The surface considered here posed an awkward chemical problem. Acidic side chains, mostly glutamates on helices, crowded around greasy patches built from phenylalanine, isoleucine, leucine and valine. A binder had to answer the charge and still bury enough hydrophobic surface to hold on.

The target was a phosphoribosyltransferase from the Patescibacteria group, and the sequence shown may be only one of its domains. The binder was a nanobody, a single antibody domain that usually makes contact through three loops, CDR1 to CDR3. Every structure and every binding outcome described here was computed, not measured. Residues are numbered sequentially along each chain. Each variant was built on the running best, which at first was the starting design; its pose against the target could not be predicted with confidence.

Target sequence: MQEAAQELVRKLRRYKSKKLQIVAIVPGGVPVAKEIADALGAQLDVVITKPLNISDDGGLGQIGAVAEGEVRVVDEFAMEIAQVPWELIEHAAFESEQEVKNEILKYREGRSLDVKDKNVVVVADGVSSEAVVLAAVEAVRRLGAKKVILASPVCALSIAEDIIGEVDEAVFLATPFDLGEARLWYKKYEDVADKKVQSILRGGKREPSKASKHQKTF
Starting nanobody sequence: QVQLVESGGGSVQAGGSLRLSCAASGYVPILGYMGWFRQAPGKEREGVAALNTRDGKTYYADSVKGRFTVSLDNAKNTVYLQMNSLKPEDTALYYCAARNPAAVIQSALPSEYYWGQGTQVTVSA

## Variant 1: positions 104 and 108

Two CDR3 swaps came together: valine 104 to asparagine and alanine 108 to arginine. With no reliable starting pose, neither old residue could be assigned a contact. Introducing the pair gave a predicted decline in binding, and the starting design remained the running best. The new residues could not be placed reliably either, so contacts offer no explanation.

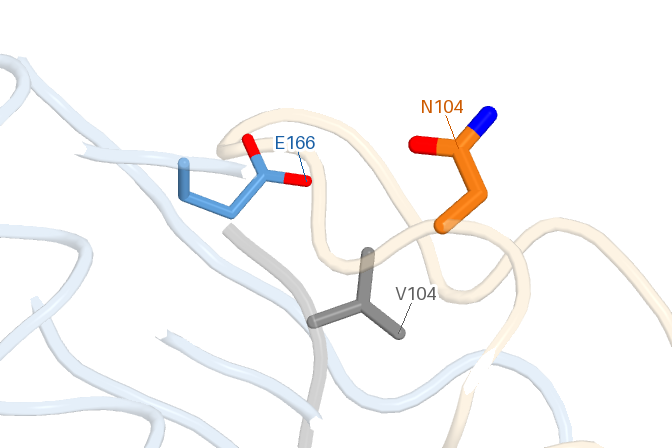
Valine 104 to asparagine, with the old side chain in gray, the new one in orange and the target's Glu166 in blue. Only one of the repeated predictions is pictured each time, with dashes for its possible hydrogen bonds; the text goes by what most predictions agree on, which may be fewer bonds.

## Variant 2: positions 101, 102, 103 and 108

This variant combined four CDR3 swaps: proline 101 to arginine, alanine 102 to serine, alanine 103 to leucine and alanine 108 to arginine. The old contacts were again unknown. All told, the variant was predicted to bind the target more strongly, and it became the running best. Arg101 now formed salt bridges with the target's Glu130 and Glu166, and Arg108 with Glu138 and Glu166. Ser102 hydrogen-bonded to Asp75, while Leu103 nestled among Val73, Ala131 and Leu134. Positive charge meeting an acidic surface probably helped, although the four swaps were not separated.

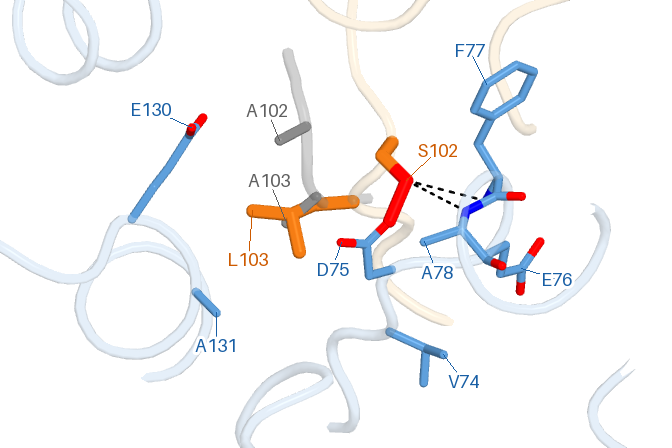
Alanine 103 to leucine and alanine 102 to serine, beside the target's Asp75, Glu76, Glu130, Ala131 and Leu134.

## Variant 3: positions 99 and 105

In CDR3, arginine 99 was changed to tyrosine and isoleucine 105 to valine. Arg99 had lain against the target's Phe77, and Ile105 against Glu138. The model said that this pair weakened the interface with the target, so the running best stood. The new contacts could not be resolved with confidence. Valine is shorter than isoleucine and may have filled its place less well, but the effect of tyrosine 99 cannot be separated from it.

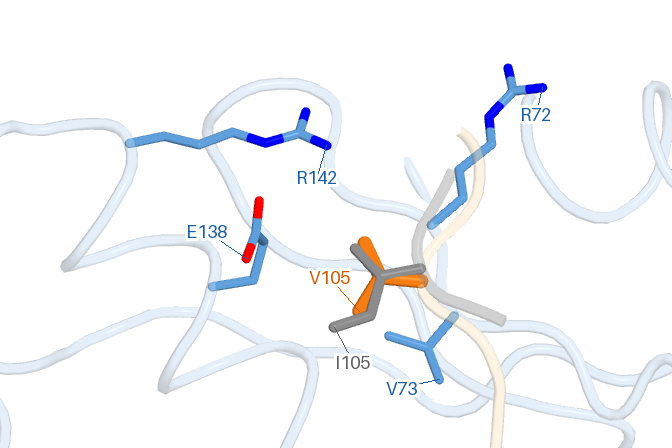
Isoleucine 105 to valine, near the target's Arg72, Val73, Glu138 and Arg142.

## Variant 4: position 35

A single swap in CDR1 took glycine 35 to tyrosine. The glycine had made only slight contact with the target's Phe77. In the computational screen, the swap was predicted to weaken binding, and it was not carried forward. The variant had no dependable pose. Since glycine has no side chain, the likeliest reason is that a large ring did not fit there.

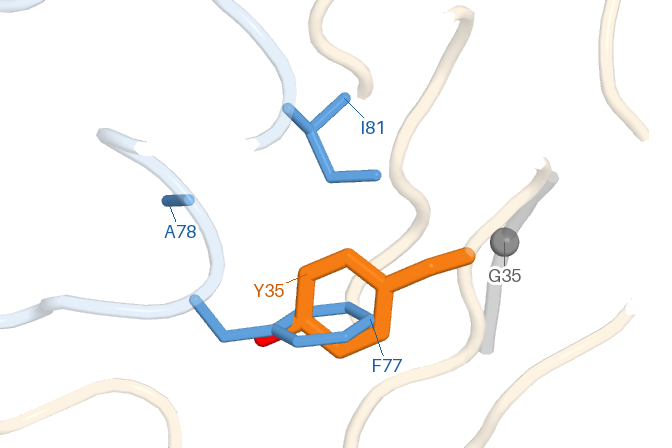
Glycine 35 to tyrosine, laid onto the earlier pose near the target's Phe77, Ala78 and Ile81.

## Variant 5: positions 54, 59, 103 and 113

Two CDR2 swaps, arginine 54 to isoleucine and tyrosine 59 to tryptophan, joined two in CDR3, leucine 103 to tryptophan and tyrosine 113 to tryptophan. Arg54 had paired with the target's Asp162, and Tyr59 had covered Ala78 and Ile81. Leu103 had sat among Val73, Ala131 and Leu134, and Tyr113 had touched Phe77 and hydrogen-bonded to Glu80. Introducing all four gave a predicted decline in binding, and the running best was kept. No confident contacts replaced the old ones. Tryptophan may have been too large for the space leucine 103 had filled, though no single swap can be blamed.

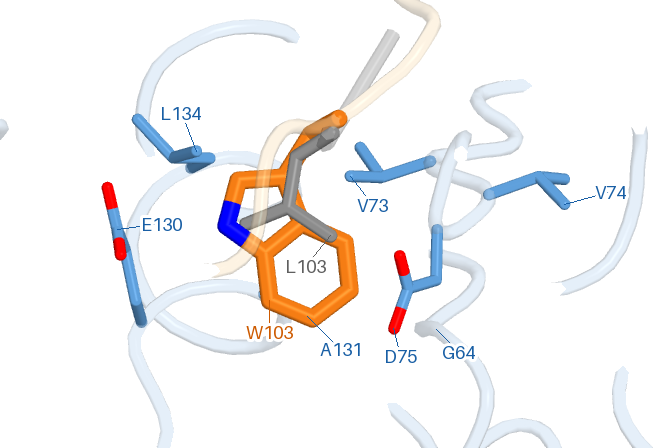
Leucine 103 to tryptophan, among the target's Val73, Asp75, Glu130, Ala131 and Leu134.

## Variant 6: position 99

Here arginine 99, in CDR3, was changed to glutamine. The arginine had rested on the target's Phe77 with no acidic partner. All told, the variant was predicted to bind the target more strongly, and it became the running best. Gln99 kept the contact with Phe77, and Tyr33 gained contact with Asp75 and Ala78, while Ser102 lost its hydrogen bonds to Asp75 and Glu76. Shedding an unpaired charge may have helped, but the mixed contacts do not settle it.

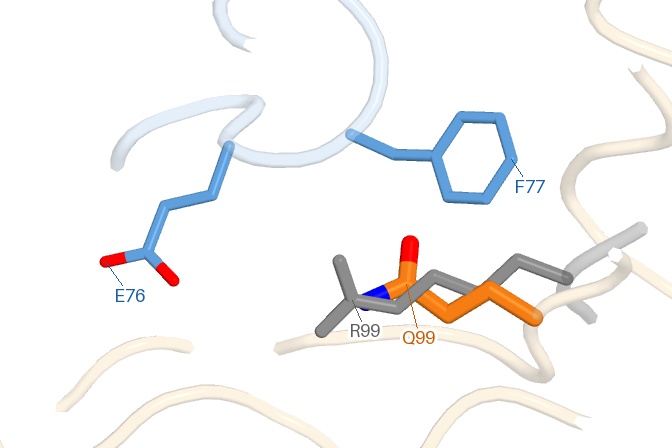
Arginine 99 to glutamine, beside the target's Glu76 and Phe77.

## Variant 7: positions 104 and 113

Two CDR3 swaps were made: valine 104 to tyrosine and tyrosine 113 to arginine. Val104 had leaned on the target's Glu76; Tyr113 had touched Phe77 and hydrogen-bonded to Glu80. The model said that the pair left the interface with the target about as strong as before, and the running best was unchanged. Tyr104 kept its contact with Glu76 and gained a backbone-to-backbone hydrogen bond with Val74. Arg113 stayed on Phe77 and formed a salt bridge with Glu80, probably one polar link in place of another.

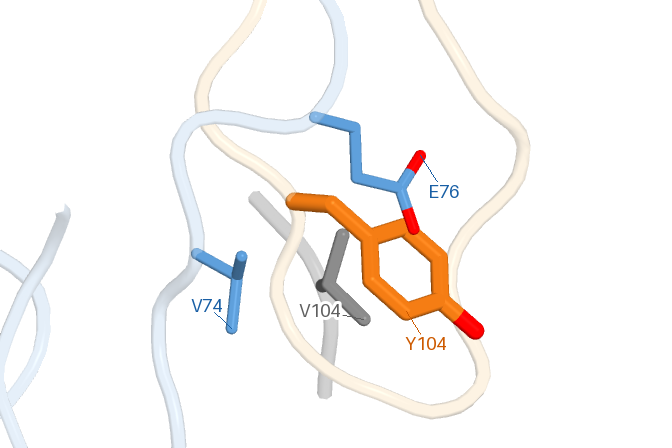
Valine 104 to tyrosine, beside the target's Val74 and Glu76.

## Variant 8: positions 33, 54, 101 and 110

This variant joined tyrosine 33 to isoleucine in CDR1, arginine 54 to phenylalanine in CDR2, and arginine 101 to lysine and proline 110 to lysine in CDR3. Tyr33 had hydrogen-bonded to the target's Asp75 and covered Phe77, and Arg54 had paired with Asp162. Arg101 and Pro110 had made only slight contact. In the computational screen, the combination was predicted to weaken binding greatly, and it was dropped. No trustworthy pose remained. Phenylalanine cannot pair with Asp162, which may account for part of the loss.

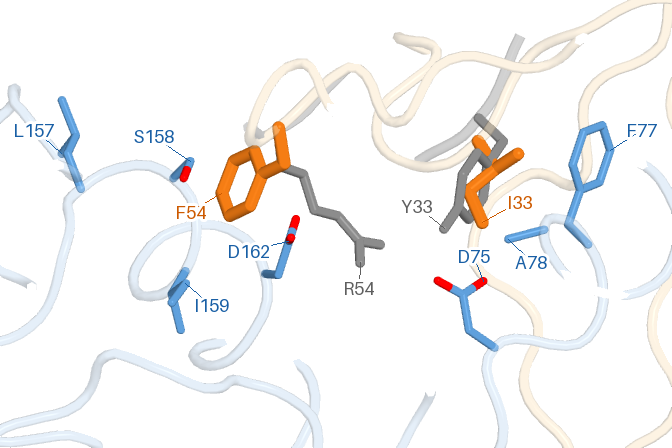
Tyrosine 33 to isoleucine and arginine 54 to phenylalanine, laid onto the earlier pose near the target's Asp75, Phe77, Ser158 and Asp162.

## Variant 9: positions 32 and 113

Glycine 32 in CDR1 was changed to alanine, and tyrosine 113 in CDR3 to arginine. Gly32 had no steady contact with the target; Tyr113 had touched Phe77 and hydrogen-bonded to Glu80. Introducing both gave a predicted improvement in binding, and the variant became the running best. Ala32 still touched nothing steadily, while Arg113 kept Phe77 and paired with Glu80. That charge pairing may have contributed, but the same swap at 113 had brought no gain alongside tyrosine 104, so the credit stays open.

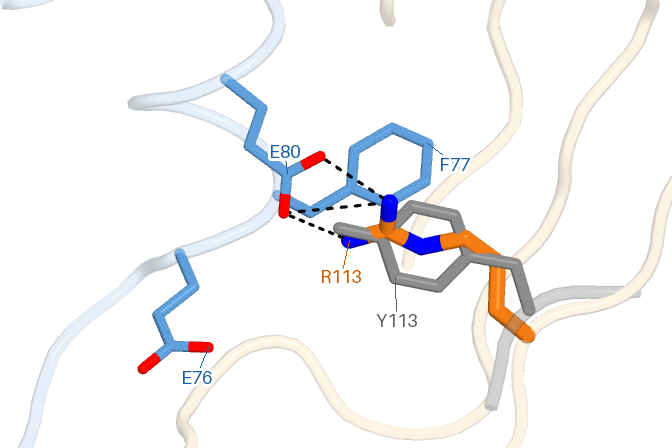
Tyrosine 113 to arginine, beside the target's Glu76, Phe77 and Glu80.

## Variant 10: positions 55, 104 and 107

Aspartate 55 in CDR2 was changed to serine, and in CDR3 valine 104 became asparagine and serine 107 became glycine. Asp55 had touched nothing steadily. Val104 had met the target's Val74 through its backbone and lain against Glu76, and Ser107 had only grazed Arg142. All told, the variant was predicted to bind the target more strongly, and it became the running best. Asn104 kept both contacts of valine, and neither Ser55 nor Gly107 made a steady one. Contacts therefore explain little; removing a negative charge from a binder that meets an acidic surface may have helped.

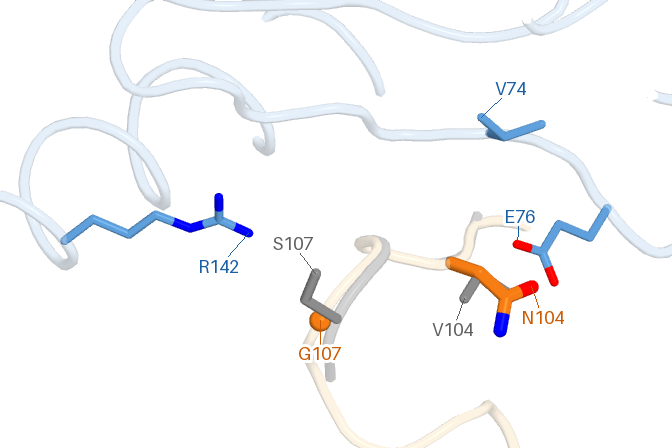
Valine 104 to asparagine and serine 107 to glycine, near the target's Val74, Glu76 and Arg142.

## Variant 11: positions 101 and 113

Two CDR3 arginines were replaced: arginine 101 by serine and arginine 113 by leucine. Arg101 had paired with the target's Glu166, and Arg113 with Glu80 while also covering Phe77. The model said that this greatly weakened the interface with the target, and the running best held. Ser101 made no steady contact, and Leu113 kept only Phe77. Losing two salt bridges is the likely reason, despite small new contacts elsewhere.

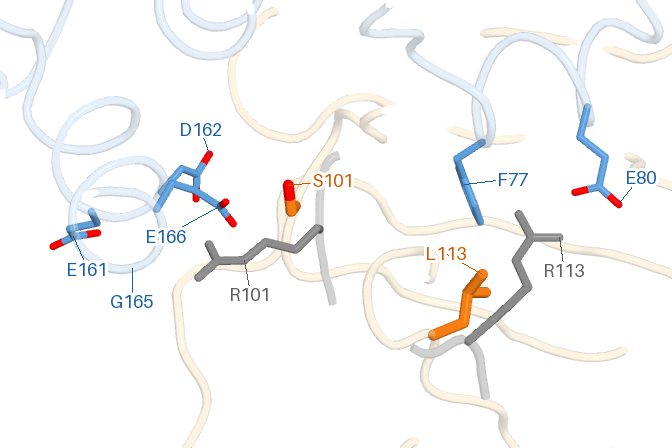
Arginine 113 to leucine and arginine 101 to serine, near the target's Phe77, Glu80, Asp162 and Glu166.

## Variant 12: positions 33, 97, 108 and 113

Tyrosine 33 in CDR1 was changed to tryptophan, and in CDR3 alanine 97 became phenylalanine, arginine 108 glutamine and arginine 113 glycine. Tyr33 had hydrogen-bonded to the target's Asp75, Ala97 had touched Phe77, and Arg108 and Arg113 had paired with Glu138 and Glu80. In the computational screen, the set was predicted to weaken binding greatly, and it was set aside. The pose was no longer reliable. Giving up two positive charges probably hurt, though the larger rings may also have done so.

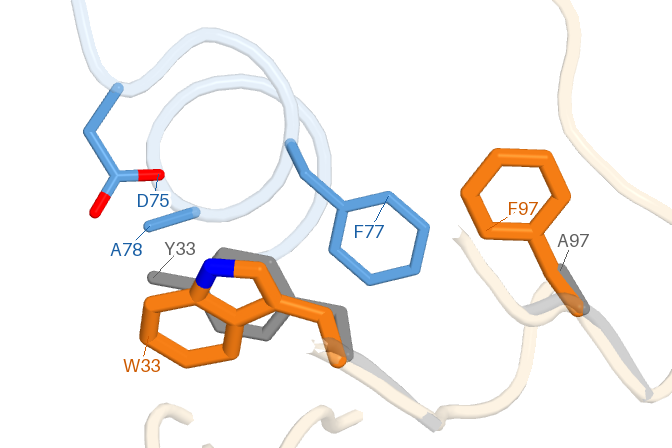
Tyrosine 33 to tryptophan and alanine 97 to phenylalanine, laid onto the earlier pose near the target's Asp75, Phe77 and Ala78.

## Variant 13: positions 33, 50 and 104

Tyrosine 33 in CDR1 was changed to arginine, alanine 50 in CDR2 to threonine and asparagine 104 in CDR3 to alanine. Tyr33 had touched the target's Asp75 and Phe77, Ala50 had lain on Phe77 and Ile81, and Asn104 had met Val74 and Glu76. Introducing the three gave a predicted decline in binding, and the running best stayed. Arg33 paired with Asp75, and positions 50 and 104 kept their contacts, but Tyr59 came away from Ile81 and Lys57 lost a hydrogen bond to Gly59. This loosening around CDR2 may explain the decline, though not which swap caused it.

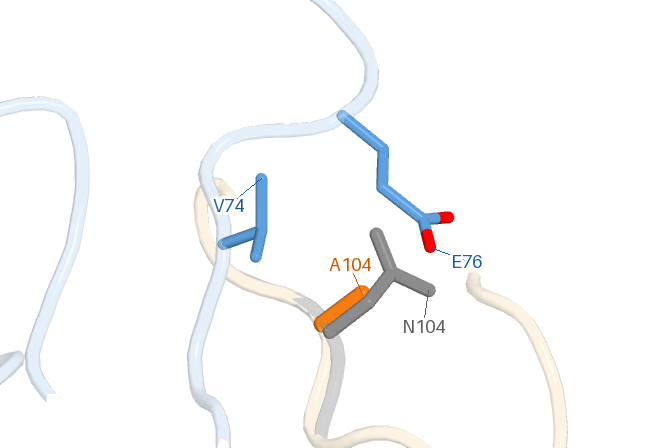
Asparagine 104 to alanine, beside the target's Val74 and Glu76.

## Variant 14: positions 58 and 100

Threonine 58 in CDR2 was changed to isoleucine, and asparagine 100 in CDR3 to aspartate. Neither old residue had steady contact with the target. All told, the variant was predicted to bind the target about equally well, and the running best was retained. The new residues touched nothing steadily either, which probably explains the small effect.

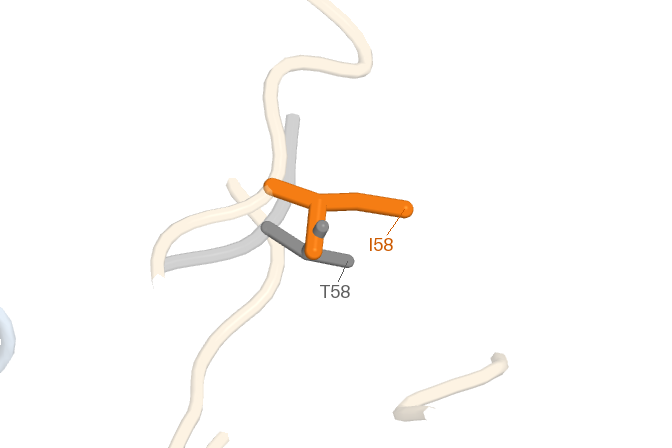
Threonine 58 to isoleucine, with no target residue close enough to be drawn.

## The overall best

The overall best was the variant that introduced serine 55, asparagine 104 and glycine 107. It was predicted to bind far better than the starting design, with a confident modelled interface.

Final nanobody sequence: QVQLVESGGGSVQAGGSLRLSCAASGYVPILAYMGWFRQAPGKEREGVAALNTRSGKTYYADSVKGRFTVSLDNAKNTVYLQMNSLKPEDTALYYCAAQNRSLNIQGRLPSERYWGQGTQVTVSA

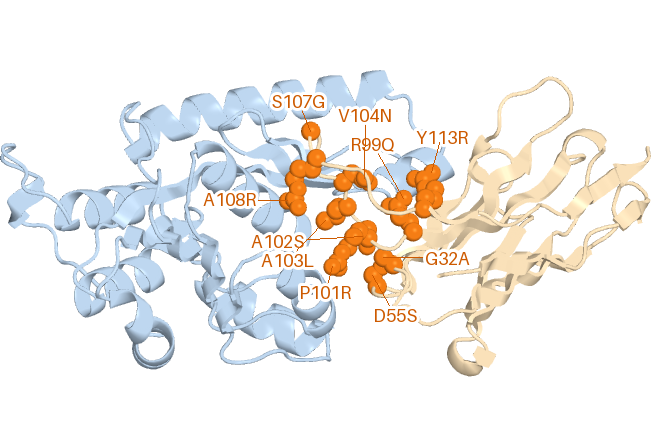
The whole final complex, with the target in pale blue, the binder in pale orange and the side chains that differ from the start as orange spheres.

## What this target wants from a binder

The predictions favored positive charge set against the target's acids: arginine at 54 for Asp162, at 101 for Glu166, at 108 for Glu138 and at 113 for Glu80. Variants that removed these arginines fared worse, always with other swaps alongside. Tyrosine also served at 113.

Between the charges, the predictions favored a fitted hydrophobic side chain, leucine at 103 against Val73, Ala131 and Leu134, and tyrosine at 33 and 59 over Asp75, Phe77 and Ile81. Position 104 accepted valine, tyrosine or asparagine, perhaps because its link to Val74 runs through the backbone.

The clearest lessons came from single swaps: glutamine was favored over arginine at 99, and tyrosine at 35 was best avoided. Tryptophan at 33, 59, 103 or 113 appeared only in variants that lost ground, so added bulk there looks risky, though unproven.